# Nanobody mutants against a bacterial YhcG N-terminal domain-containing protein

Target sequence: MSDKPVSLLIPPEGYADWLGDLKTRIHAAQQRATLAVNRELVLLYWQIGRDILARQAEQGWGAKVIDRLAQDLRRAFPDMKGFSRANLMYMRAFAECFRQPKMRPV

Starting nanobody, numbered sequentially along the chain: EVQLVESGGGLVQPGGSLRLSCAASDYTFGIIAMGWYRQAPGKGREFVAAISSDGITSYADSVKGRFTISRDNSKNTVYLQMNSLRAEDTAVYYCAAFRLRGVIRQYWGQGTQVTVSS

Every structure and binding outcome below was computed, and none was measured.

## 1. Q106R

Binder Gln106, in CDR3, lay against target Tyr90. With Q106R, the binder was expected to bind more tightly, and this mutant became the working design. Arg106 kept the contact, although binder Tyr37 lost target Cys97. A cation–π interaction with the tyrosine ring may explain the gain.

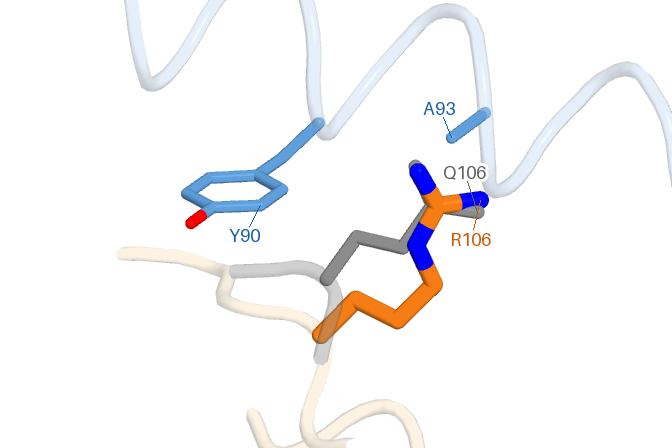
Q106R beside target Tyr90 and Ala93, with the old side chain gray, the new one orange and target residues blue. Here and below, any dashes link polar atoms that lie close in one sampled model; the text counts only contacts that most of the models share.

## 2. F29L/I104Y

Binder Phe29 (CDR1) had no steady target contact, whereas Ile104 (CDR3) sat among target Tyr45, Tyr90, Met91 and Phe94. F29L/I104Y strongly disfavored predicted binding and was discarded. No reliable bound arrangement emerged. Tyrosine may be too bulky for that hydrophobic cluster, but neither mutation was isolated.

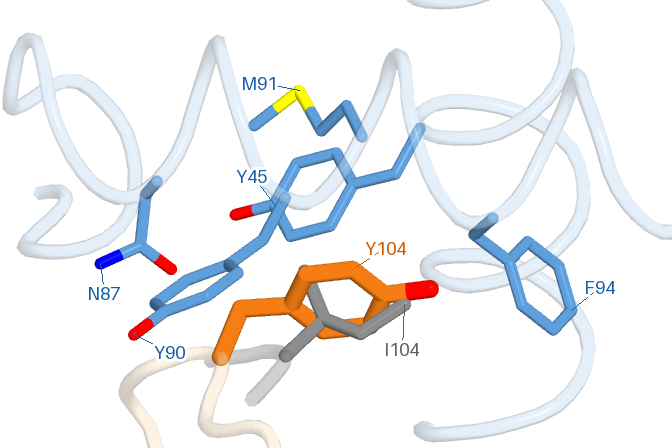
I104Y with target Tyr45, Tyr90, Met91 and Phe94.

## 3. I104G

I104G removed the binder side chain that reached the same cluster. The mutant was predicted to be strongly affinity-lowering and was dropped. It could not be placed confidently on the target, suggesting that isoleucine's nonpolar packing anchored CDR3.

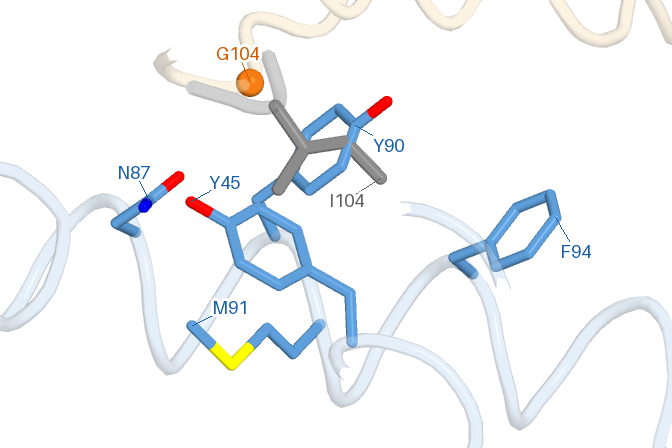
I104G with target Tyr45, Tyr90, Met91 and Phe94.

## 4. G102R

Binder Gly102 (CDR3) formed a backbone hydrogen bond to target Tyr45. When G102R was introduced, predicted binding declined, so glycine stayed. Arg102 preserved the bond but lay against target Lys81, where the two positive charges probably repelled each other.

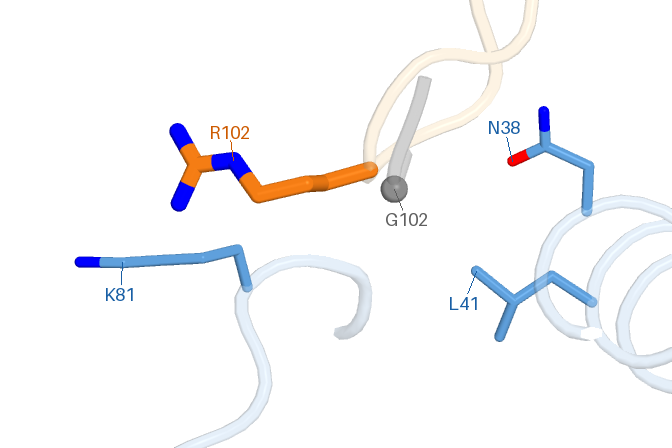
G102R near target Asn38, Leu41 and Lys81.

## 5. S58G

Binder Ser58 (CDR2) hydrogen-bonded to the backbone of target Cys97 and touched target Phe98. The predicted outcome of S58G was a gain of affinity, and it joined the working design. Gly58 only grazed those residues. Removing the side chain may have eased a close fit enough to outweigh the lost bond.

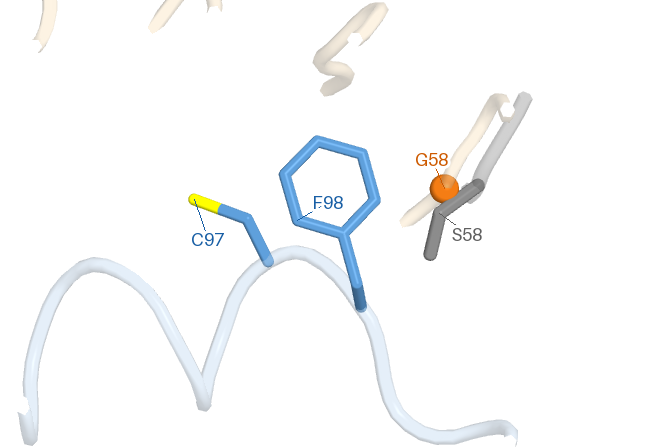
S58G beside target Cys97 and Phe98.

## 6. F98Y/R106V

In the binder's CDR3, Phe98 contacted target Ala93, Phe94 and Cys97, and Arg106 contacted target Tyr90. The computed effect of F98Y/R106V on binding was strongly negative, and the pair was rejected. Both replacements kept those partners, but binder Arg105 lost target Tyr90. A hydroxyl in a nonpolar patch, the missing arginine or both could have been responsible.

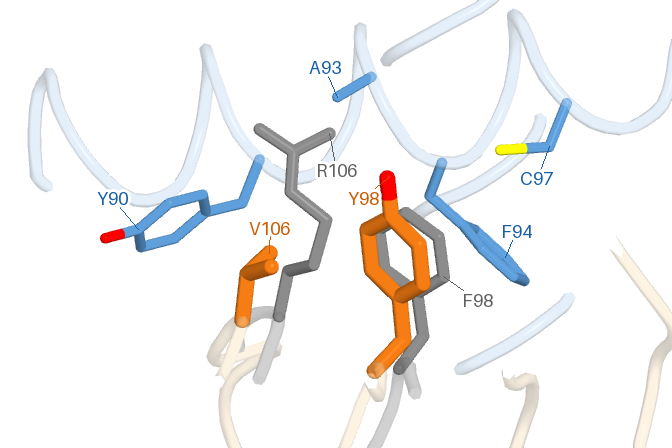
F98Y/R106V with target Tyr90, Ala93, Phe94 and Cys97.

## 7. G58N/I104P

Binder Gly58 skimmed target Cys97 and Phe98, while Ile104 occupied the cluster around target Tyr45. With G58N/I104P, the binder was expected to bind far less tightly, and neither mutation was kept. The complex had no dependable geometry. Proline could have distorted CDR3 and asparagine could have crowded CDR2, but their effects were inseparable.

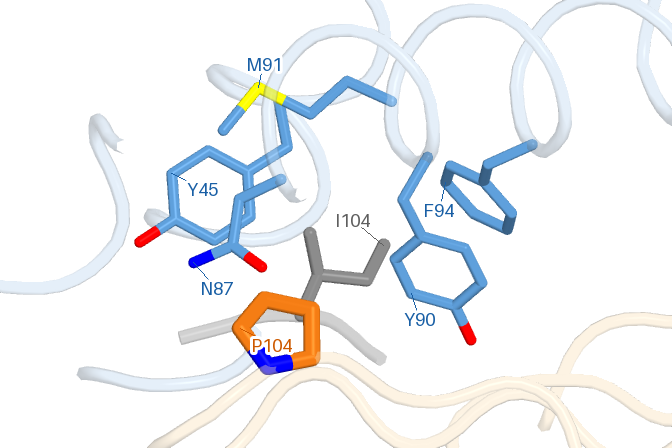
I104P with target Tyr45, Tyr90, Met91 and Phe94.

## 8. R101L

Binder Arg101 (CDR3) had no persistent target partner. R101L had a roughly neutral influence on predicted binding and was not adopted. Leu101 brushed target Thr34 and Asn38, while binder Val103 traded target Gly82 for Asn87. Position 101 appeared too peripheral to matter much.

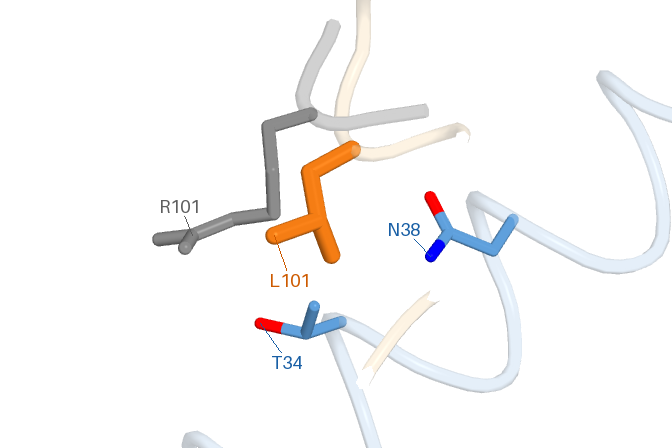
R101L near target Thr34 and Asn38.

## 9. S52Q

Binder Ser52 (CDR2) rested on target Phe98. S52Q was predicted to be affinity-preserving, and serine was retained. Gln52 touched the same ring and found no further partner, so its extra length apparently added little.

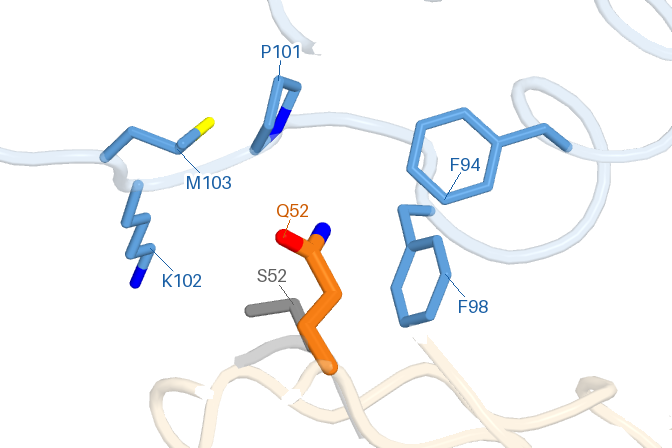
S52Q with target Phe94, Phe98 and Met103.

## 10. L100R

Binder Leu100 (CDR3) nestled against target Asn38, Leu41, Val42 and Tyr45. When L100R entered the working design, predicted binding fell sharply, so leucine stayed. Arg100 hydrogen-bonded to target Asn38 and kept Leu41 and Tyr45 but lost Val42, while binder Val103 gained target Asn87. The bond probably could not repay placing a charge on this largely hydrophobic surface.

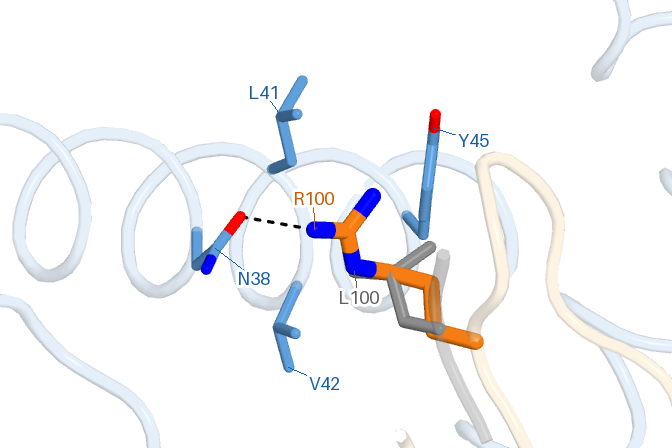
L100R with target Asn38, Leu41, Val42 and Tyr45.

## 11. I32V/D54G

Binder Ile32 (CDR1) contacted target Val42 and Phe94, while Asp54 (CDR2) had no steady partner. I32V/D54G gave a predicted gain of affinity, and both mutations were carried forward. Val32 kept both contacts, and Gly54 lightly touched target Pro105. A snugger valine or a more flexible CDR2 may have helped, but neither mutation could be credited alone.

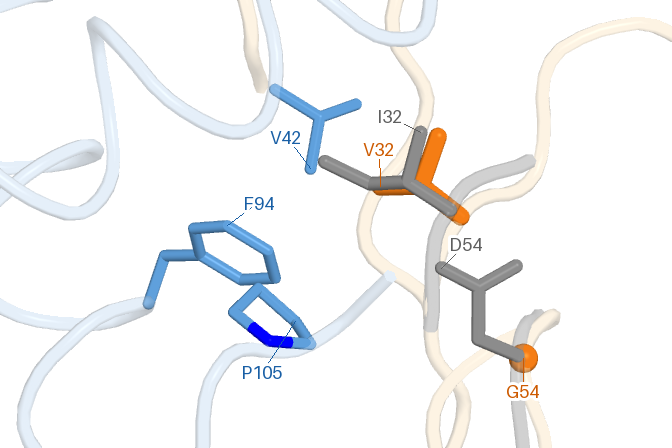
I32V/D54G with target Val42, Phe94 and Pro105.

## 12. R106T

Binder Arg106 lay against target Tyr90. The predicted effect of R106T on binding was strongly negative, and arginine remained. Thr106 still reached the ring, but binder Phe29, Leu100 and Ile104 lost target Thr34, Val42 and Tyr90, respectively. As with the earlier valine, a short, β-branched side chain seemed a poor substitute for a long, cationic one.

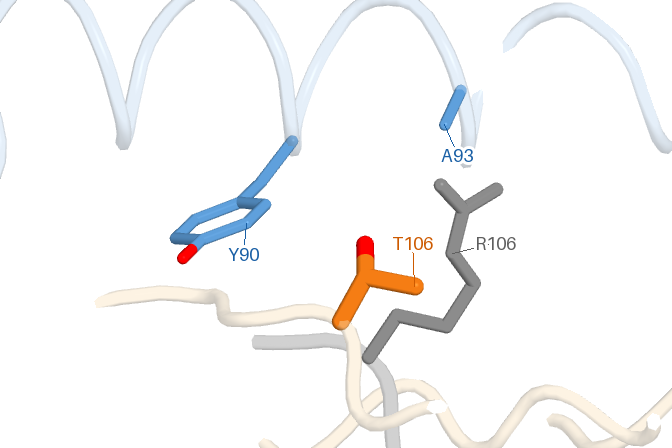
R106T beside target Tyr90 and Ala93.

## 13. G58V

Binder Gly58 now made glancing contact with target Cys97, Phe98 and Met103. With G58V, much weaker binding was expected, and glycine was kept. Val58 pressed on target Phe98 and Met103, while binder Ala50 lost target Phe98. Valine probably wedged the surfaces apart, consistent with glycine also outperforming serine.

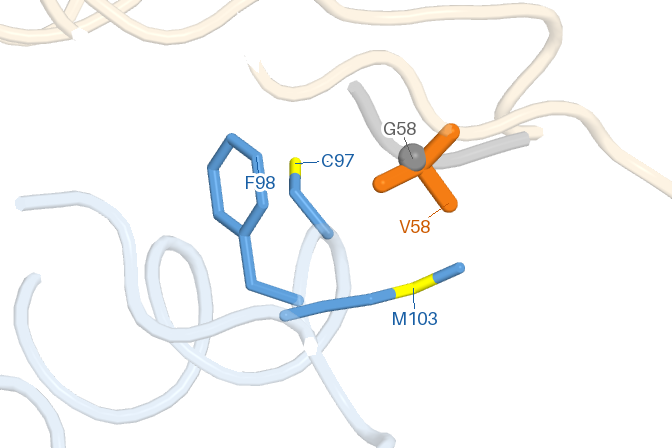
G58V with target Cys97, Phe98 and Met103.

## 14. G102N/I104V

Binder Gly102 hydrogen-bonded through its backbone to target Tyr45, and Ile104 touched target Tyr45, Tyr90, Met91 and Phe94. G102N/I104V strongly disfavored predicted binding and was set aside. Asn102 kept the bond, but Val104 lost target Tyr90 and Phe94, and binder Leu100 lost target Val42. Valine may have underfilled the cluster, although asparagine could also have contributed.

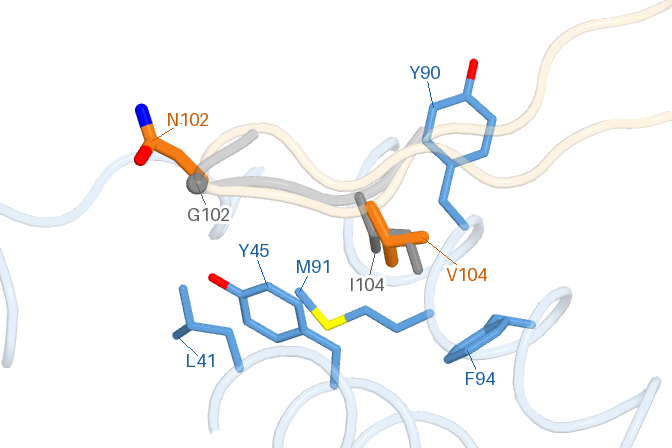
G102N/I104V with target Leu41, Tyr45, Tyr90, Met91 and Phe94.

## 15. V103I

Binder Val103 (CDR3) contacted target Lys81, Gly82 and Asn87. V103I was computed to leave affinity about the same and was not taken forward. Ile103 had the same partners, suggesting that this fairly polar site tolerated an extra carbon without rewarding it.

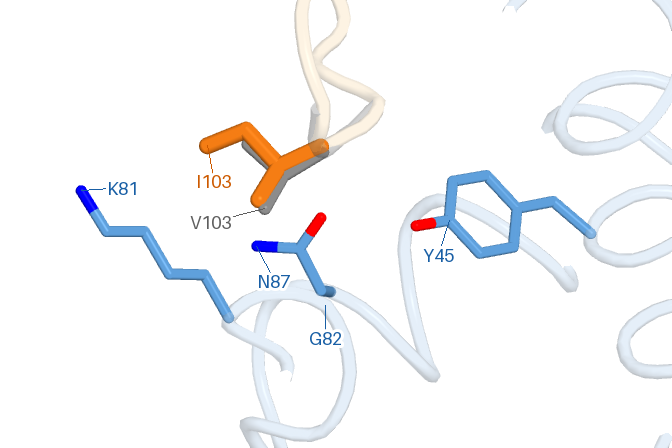
V103I with target Lys81, Gly82 and Asn87.

## 16. F29S

Binder Phe29 (CDR1) by now touched target Thr34. When F29S was introduced, predicted binding improved, and the mutation was kept. Ser29 had no steady target contact, and binder Leu100 lost target Val42, so the contacts did not explain the gain.

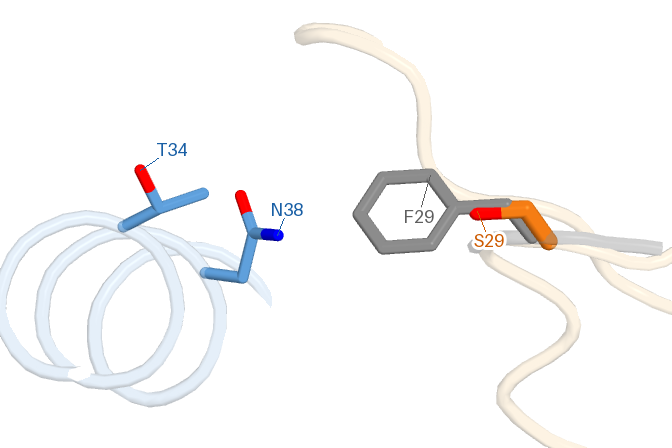
F29S near target Thr34 and Asn38.

## Final design and target preferences

The best design, F29S/I32V/D54G/S58G/Q106R, was predicted to bind far better than the starting nanobody, with a confidently modelled interface.

Final sequence: EVQLVESGGGLVQPGGSLRLSCAASDYTSGIVAMGWYRQAPGKGREFVAAISSGGITGYADSVKGRFTISRDNSKNTVYLQMNSLRAEDTAVYYCAAFRLRGVIRRYWGQGTQVTVSS

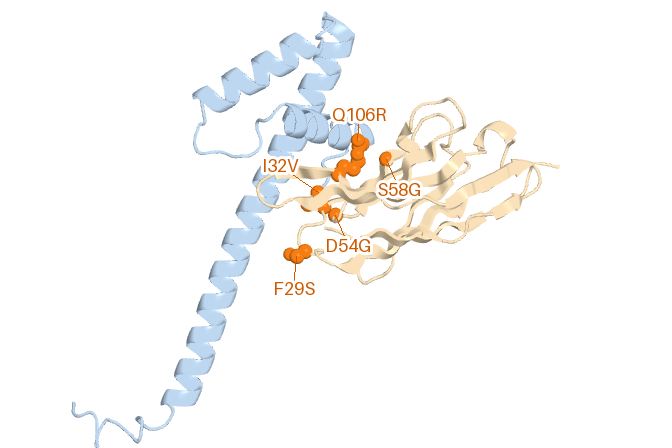
The final complex, with the target pale blue, the binder pale orange and side chains that differ from the start as orange spheres.

The predictions favored a hydrophobic CDR3 core against the target's helices: binder Ile104 among target Tyr45, Tyr90, Met91 and Phe94, and binder Leu100 against target Leu41 and Tyr45. Binder Phe98 covered target Ala93, Phe94 and Cys97, although it was never varied alone. Arginine was preferred at binder position 106, beside target Tyr90, and glycine at 102, whose backbone bonded to target Tyr45.

Around target Cys97 and Phe98, the predictions favored leaving room with glycine at binder position 58. Serine was preferred to phenylalanine at 29, while binder Val32 and Gly54 were supported only as a pair. Binder positions 52, 101 and 103 tolerated the substitutions tried.

The predictions argued against arginine at binder position 100 or near target Lys81 at 102, bulk at 58, short branched residues at 106, and replacing Ile104. An added hydrogen bond or contact did not by itself signal better predicted binding.